The target was a bacterial SCP2 domain-containing protein.

Target sequence: MDLATLTAGMKERIEAKPAFGNSVKFDFGDAGKIHIDGKNGNTVTNDDGAADCTLKIALGDFIDMVEGRLNGMNAFMSGKLKVDGDMSVAMKLQSIIG

Starting nanobody, numbered sequentially along the chain: QVQLVESGGGMVQPGGSLRLSCAASGFSISTYIMSWVRRAPGKGPEWVSTINDKGDLTSYADSVKGRFTISRDNAKNTLYLQMNSLKPEDTALYYCTAIPARSGKGLTPESLYWGQGTQVTVSS

The two are predicted to dock like this:
């Protein structure tokens, strides 16, 4: 599973839903980014930009989270996930996309 | 001097209930995300539940969903865990943790405040 597939999956999960109201950026380092702008619809891109919450995680670990093999808090405690900004925004996103 | 002190642990029979408390001092929990983490004998830490700073978003590990309820009372500076339908598998040292809800710098595990834990033992 690659960045393009993960981006398409994120679009499918959120673009049809009511505007999220905040922005979130998943930062995979050299592997790229997924940016969700819930302030202007629910626009999902691979562009860099500011976000209310930035989640820094390796792409492989993110795939594990999406597929249910890795819990987000366990990822954080094990050092796989670094969080910058408003963590409640990340929790809100999780509640919306499952 | 930041401190988290857990209480309310003890020995209970399977199917029983306990209510854990975590009293914070040296800071206000009102701007912190609070969690319960447990460590069973011979195992590493296992996340149990998280509640956001406002108290309107909660999450639970699959193993405790429907049985445990996290709550907070910001006026009392205290976090709670109501544990119902306890199983032997719930036997562990239960820790309270806190982390700032917002940060201008990346948060890491070193950013967590930890209590010393309270023992829960579920045995016949």
């Amino acid at each position: 599973m690659d960045l393009a597939t993960l981006t398409a999956g994120m679009k499918e999960r959120i673009e049809a839903k009511p505007a999220f109201g905040n922005s979130v950026k998943f930062d995979f380092g050299d592997a790229g980014k997924i940016h969700i702008d819930g302030k202007n619809g629910n626009t999902v891109t691979n562009d860099d930009g500011a976000a209310d919450c930035t989640l820094k995680i390796a792409l492989g670990d993110f795939i594990d989270m999406v597929e249910g093999r890795l819990n987000g808090m366990n990822a954080f405690m094990s050092g796989k996930l670094k969080v910058d900004g408003d963590m409640s925004v990340a929790m809100k996103l999780q509640s919306i996309i499952g | 001097q930041v401190q988290l002190v857990e209480s309310g642990g003890g020995m209970v029979q399977p199917g029983g209930s306990l209510r854990l408390s975590c009293a914070a001092s040296g800071f206000s929990i009102s701007t912190y995300i609070m969690s319960w983490v447990r460590r069973a004998p011979g195992k590493g830490p296992e996340w149990v539940s998280t509640i956001n700073d406002k108290g309107d978003l909660t999450s639970y590990a699959d193993s405790v969903k429907g049985r445990f309820t996290i709550s907070r009372d910001n006026a009392k500076n205290t976090l709670y865990l109501q544990m119902n339908s306890l199983k032997p598998e719930d036997t562990a040292l239960y820790y309270c943790t806190a982390i700032p809800a917002r940060s201008g710098k990346g948060l890491t595990p070193e950013s967590l405040y930890w209590g010393q834990g309270t023992q829960v033992t579920v045995s016949s």

None of these binders was made or assayed, so all structures and binding effects are predictions.

The first variant was R102K/S103T/T108A, all in the nanobody's CDR3. R102 had rested against target D86, S103 had shared a backbone hydrogen bond with target G85, and T108 had leaned on target K82. The modelled interaction got weaker, and the starting design remained the template. K102 formed a salt bridge with D86, but T103 lost the hydrogen bond and A108 left K82. Those losses may have outweighed the new charge pair.

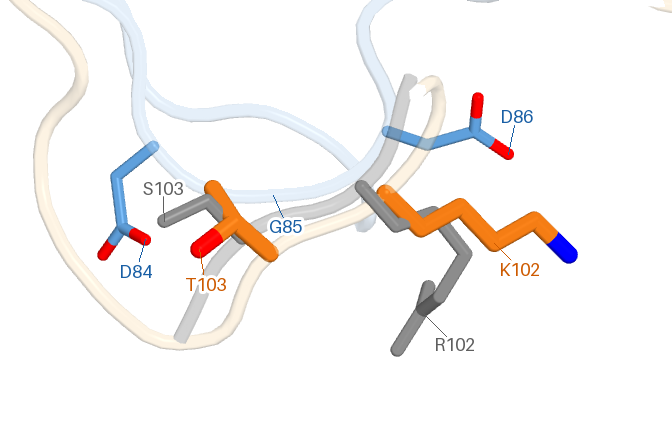
R102K and S103T are shown by target D84, G85 and D86, with old side chains in gray, new ones in orange and target residues in blue. Only one of the repeated predictions is pictured each time, with dashes for its possible hydrogen bonds; only those that persist from model to model count as bonds in the text.

L57Y/S103R/K105S/L112S reached into CDR2, where L57 had lain against target M91 and K92. In CDR3, S103 had bonded to target G85, K105 had grazed target V83 and D84, and L112 had touched target F76. This made the modelled interaction much weaker. The nanobody could not be placed reliably on the target, so there were no contacts to explain why.

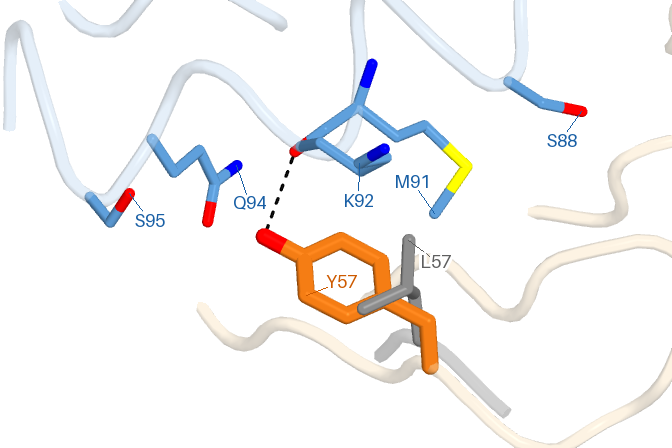
L57Y is shown near target M91, K92 and S95.

In T50D/S103D/K105R/L107S, the mutations at 103 and 105 were joined by two others. T50 in CDR2 had contacted target M91, while L107 in CDR3 had touched target M87 and paired its backbone with target V83. The result was a weaker modelled interaction. S107 kept the backbone bond but traded M87 for target F76 and V83, and D103 lost the bond to target G85. New backbone bonds appeared at target D84 and S88, but they may not have repaid these losses or the cost of setting the charged D50 against a methionine.

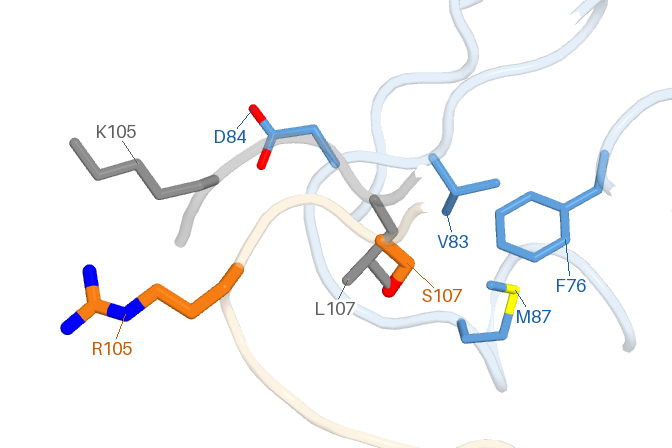
L107S and K105R appear with target F76, V83, D84 and M87.

S35I/T50Y/K105R/L107F enlarged four side chains. S35 in CDR1 had only brushed target M73, and K105 target V83 and D84, whereas T50 and L107 had sat against target M91 and M87, respectively. The modelled interaction weakened sharply, and no trustworthy binding arrangement emerged. Crowding was a possible cause, though there were no contacts to confirm it.

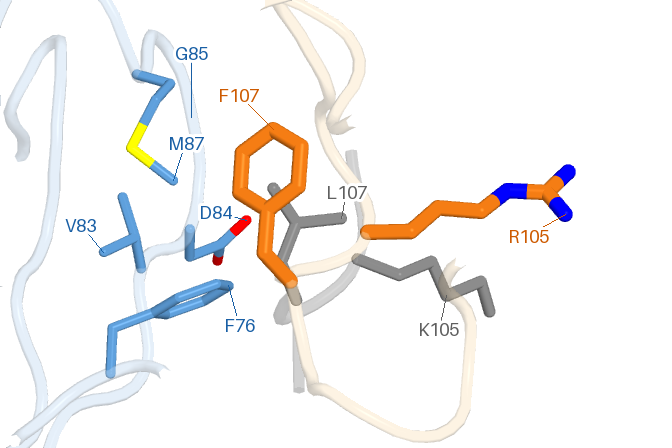
L107F and K105R are drawn beside target F76, V83, D84 and M87.

T50F/L57H/A101F/S103Y introduced four rings. T50 and L57 had both touched target M91, and A101 and S103 had made backbone hydrogen bonds with target M87 and G85. Against the starting design, the modelled interaction was weaker. F50 reached target M73 as well as M91, and H57 bonded to the M91 backbone, but F101 and Y103 lost their backbone bonds and binder R102 left target D86. The gains in CDR2 apparently did not make up for loosening this part of CDR3.

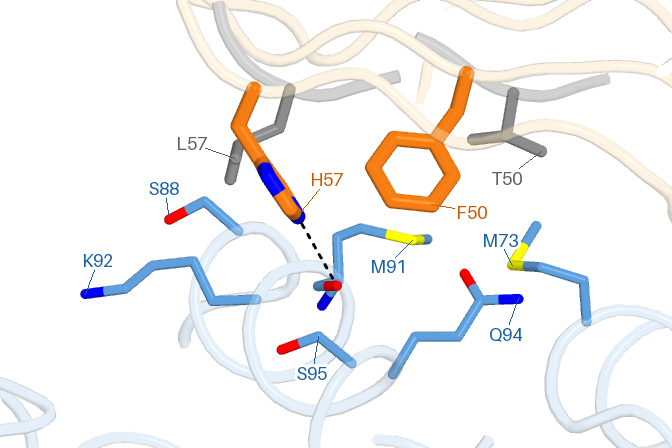
L57H and T50F are shown among target M73, M91, K92 and Q94.

P109A changed a single CDR3 residue, a proline that had rested on target M77 and G79. The modelled interaction got stronger, and this variant became the template. A109 kept M77 and gave up G79, so added contact did not explain the gain. Proline restricts the backbone, and removing its ring may have let the loop settle more comfortably.

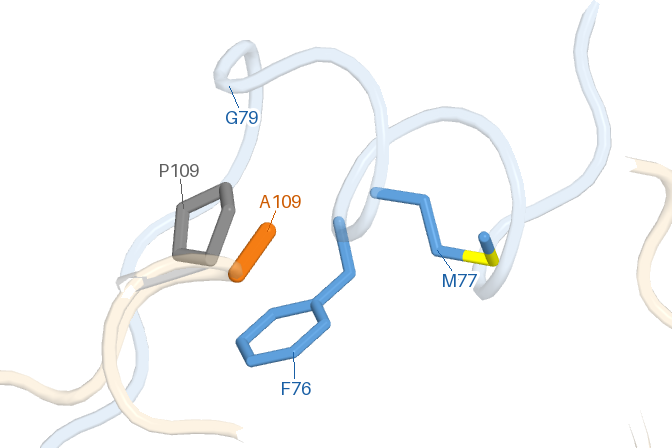
P109A is shown next to target F76, M77 and G79.

L57Y/G106Y/A109P came next. In the template, L57 had touched target M91 and K92, G106 had skimmed the target strand from K82 to D84, and A109 had met target M77. The modelled interaction weakened, and the variant was dropped. Y57 kept the leucine's partners, while Y106 spread over the strand and out to target T54 and K56. P109 touched target F76, M77 and G79, but framework V37 lost M77. Undoing the helpful alanine was a plausible cause, although the tyrosines could also have contributed.

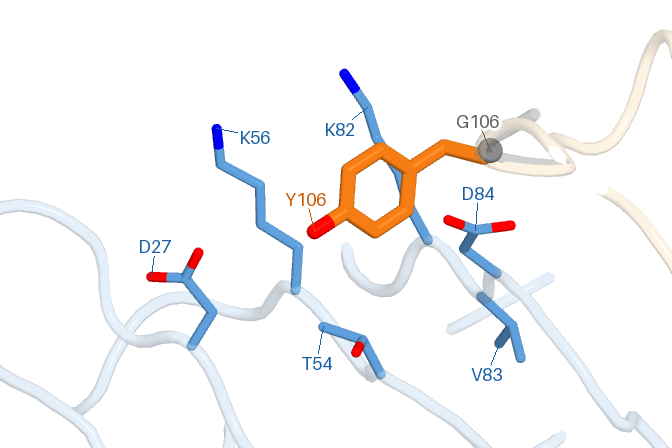
G106Y is drawn with target T54, K56, K82, V83 and D84.

N52S/L57Y/K105S altered two CDR2 residues that had lain on target M91, with L57 also touching target K92, and shortened the lysine that had grazed target V83 and D84. A stronger modelled interaction made this the new template. S52 held on to M91, Y57 extended along the helix to target S95, and S105 stayed peripheral. Binder I33 gained contact with target S88 as binder D53 lost its hydrogen bond to that residue. The broader cover of the aromatic ring may have helped, but this variant did not separate the three mutations.

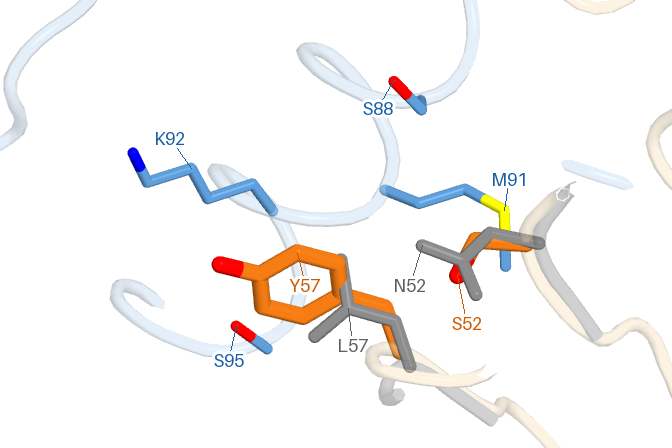
L57Y and N52S appear beside target S88, M91, K92 and S95.

Y57E/S103Y/G106Y replaced the tyrosine spanning target M91, K92 and S95, along with two residues whose backbones had bonded to target G85 and D84. The modelled interaction became far weaker. E57 touched only K92 and formed no salt bridge with it. Y103 kept its backbone bond and Y106 again covered the strand, yet binder I99 and L107 both lost target M87, and binder A109 lost a contact it had acquired with target F76. Thinner hydrophobic packing was the likely cost.

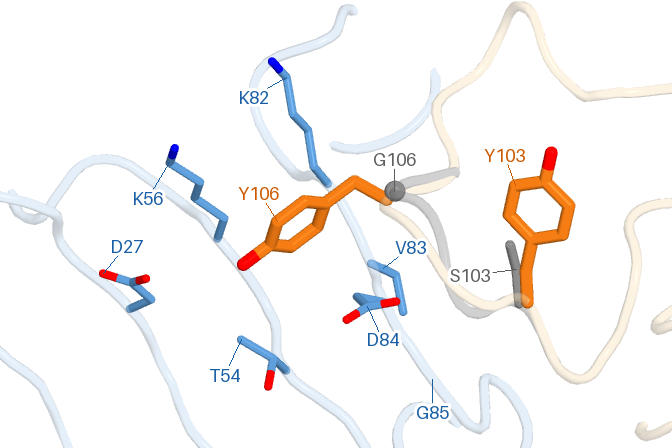
G106Y and S103Y are shown with target T54, K56 and K82 through G85.

S28T/S52N/S103R/A109P included two reversions. S28 in CDR1 had made no lasting contact, S52 had touched target M91, S103 had bonded to target G85, and A109 had nestled against target F76 and M77. Here the modelled interaction weakened greatly. T28 stayed clear of the target and N52 kept M91, but P109 exchanged F76 for target G79, and the G85 bond passed from position 103 to binder G104. Binder I99 and T108 also lost target M87 and K82, respectively, suggesting that CDR3 had shifted into a poorer fit.

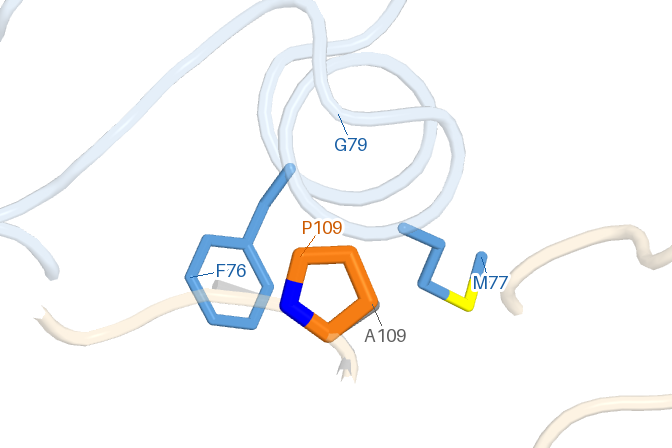
A109P is drawn by target F76, M77 and G79.

In Y57L/G104D/A109P, the old tyrosine had covered target M91, K92 and S95, the glycine had brushed target D84, and the alanine had touched target F76 and M77. The modelled interaction came out weaker than the template's. L57 fell short of S95, D104 had no stable partner, and P109 lost F76, while binder I99 again left target M87. Either reversion could have been responsible, as could repulsion between the new aspartate and D84.

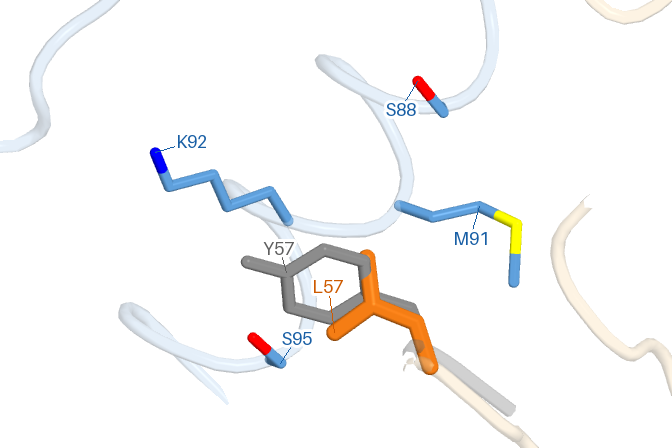
Y57L is shown against target S88, M91, K92 and S95.

S28T/R102K/G104R/S111D lay mostly at the margins of the interface. S28 and S111 had no consistent partners, G104 had grazed target D84, and R102 had by now formed a salt bridge with target D86. The modelled interaction strengthened, and all four mutations were carried into the template. K102 preserved the salt bridge, R104 only brushed D84, and T28 and D111 stayed off the target, while binder L107 lost target M87. These contacts did not account for the gain. Positive charge near the acidic D84 and D86 was one possible contribution.

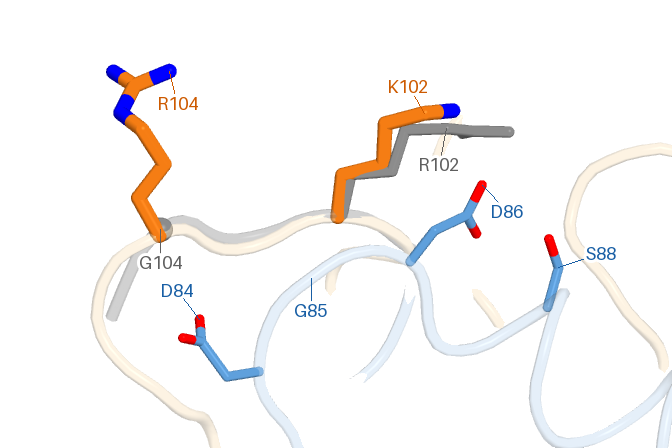
R102K and G104R appear near target D84, G85, D86 and S88.

Y57F/A101G/S103D/R104G removed the hydroxyl from the ring lying on target M91, K92 and S95. It also changed the backbone partners of target M87 and G85 and the arginine beside target D84. A much weaker modelled interaction followed. F57 and binder S52 both lost M91, and binder I99 and A109 lost target F76. G101 kept its bond, but D103 ceded the G85 bond to G104. An aspartate beside an acidic stretch, together with two flexible glycines, may have unsettled CDR3, and the hydroxyl's own role remained unresolved.

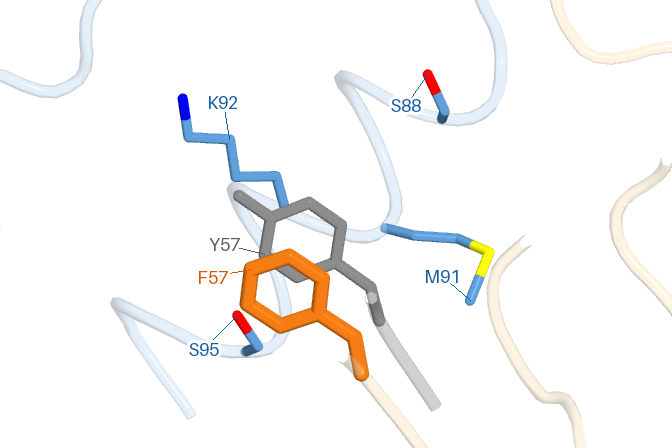
Y57F is drawn alongside target S88, M91, K92 and S95.

S105T added a methyl group to a residue that had made only glancing contact with target K82 and D84. The modelled interaction was essentially unchanged, and the template kept its serine. T105 touched the same residues just as lightly, which suggested that little depended on this side chain.

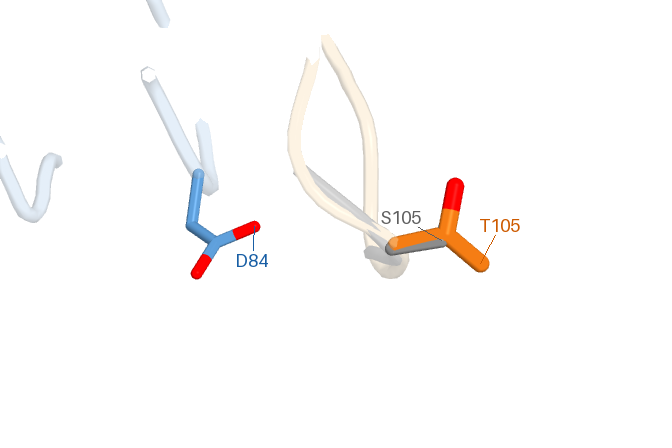
S105T is shown beside target D84.

Y57L, on its own, replaced the ring that had stretched across target M91, K92 and S95. It weakened the modelled interaction. Leucine retained M91 and K92 but missed S95, and elsewhere binder L112 lost target M77. This comparison isolated a predicted preference for tyrosine over leucine, probably because the longer, flat side chain covered more of the helix.

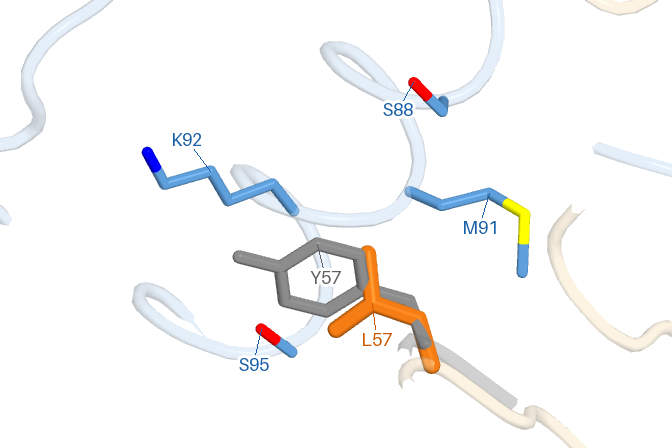
Y57L appears with target S88, M91, K92 and S95.

T50S/S52V/R104F changed two small residues that had pressed on target M91, plus the arginine that had skimmed target D84. The modelled interaction got weaker. V52 touched target S88 as well as M91, and binder D56 gained a salt bridge with target K92, but S50 scarcely reached M91 and F104 found no firm contact. Binder A109 lost target F76, and binder L112 and W114 lost target M77. Looser packing on these nonpolar residues may have outweighed the additions.

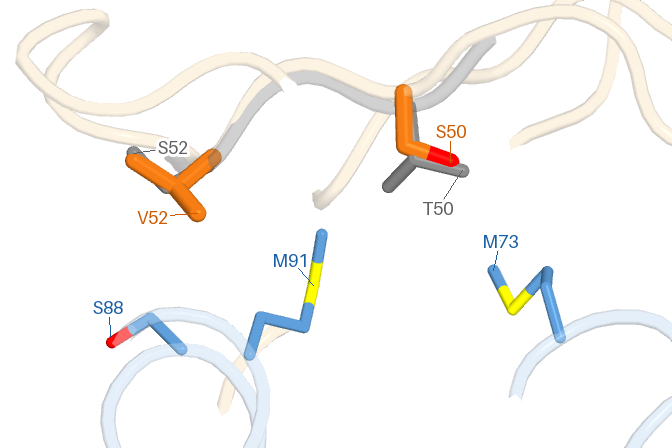
S52V and T50S are shown near target M73, S88 and M91.

A101L/G106Y/A109Y enlarged three small CDR3 residues. The backbones of A101 and G106 had bonded to target M87 and D84, and A109 had sat against target F76 and M77. The modelled interaction was far weaker with these mutations. L101 kept its bond and Y106 again reached target T54 and K56, but Y109 lay on target M77 and G79, away from F76. Binder I99 also lost F76, and binder Y57 lost target K92. The extra bulk probably kept the loop from seating closely.

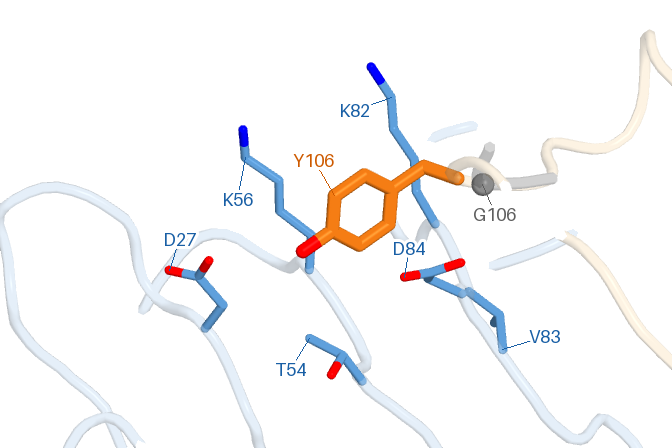
G106Y is shown among target T54, K56, K82, V83 and D84.

The best design overall was the template carrying S28T/N52S/L57Y/R102K/G104R/K105S/P109A/S111D. Its modelled interaction was much stronger than that of the starting nanobody, and its interface was predicted with confidence.

Final sequence: QVQLVESGGGMVQPGGSLRLSCAASGFTISTYIMSWVRRAPGKGPEWVSTISDKGDYTSYADSVKGRFTISRDNAKNTLYLQMNSLKPEDTALYYCTAIPAKSRSGLTAEDLYWGQGTQVTVSS

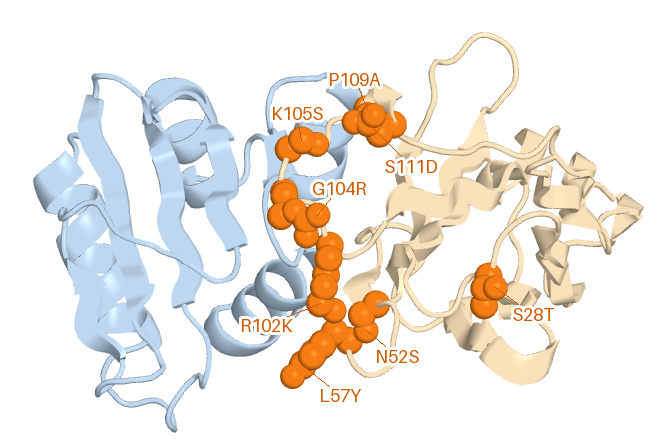
The whole final complex is shown with the target in pale blue, the binder in pale orange and the side chains that differ from the start as orange spheres.

Taken together, the predictions favored a binder that covered the target's methionine-rich helices and paired its backbone with the stretch from target V83 to M87. Around target M91, the preferred set was binder I33, the small T50 and S52, and a tyrosine at 57 that reached target S95. Target M73, F76, M77 and M87 were met by the nonpolar binder residues W47, I99, A109, L112 and W114. Only two preferences were isolated by single mutations: alanine over proline at 109, and tyrosine over leucine at 57.

In CDR3, the predictions favored keeping the backbone hydrogen bonds of A101, S103, G106 and L107, with small side chains at the first three, T108 against target K82, and a basic residue at 102 facing target D86. Binder position 105 accepted serine or threonine equally. Every variant that replaced binder T50, A101, S103, G106 or L107 had a weaker modelled interaction, as did those placing an acid at 50, 57, 103 or 104, although other mutations were always present. Bulk at 101, 106 or 109 was disfavored with the same caveat, and extra contacts at the rim did not rescue variants that loosened their predicted hold on target F76, M77 or M87.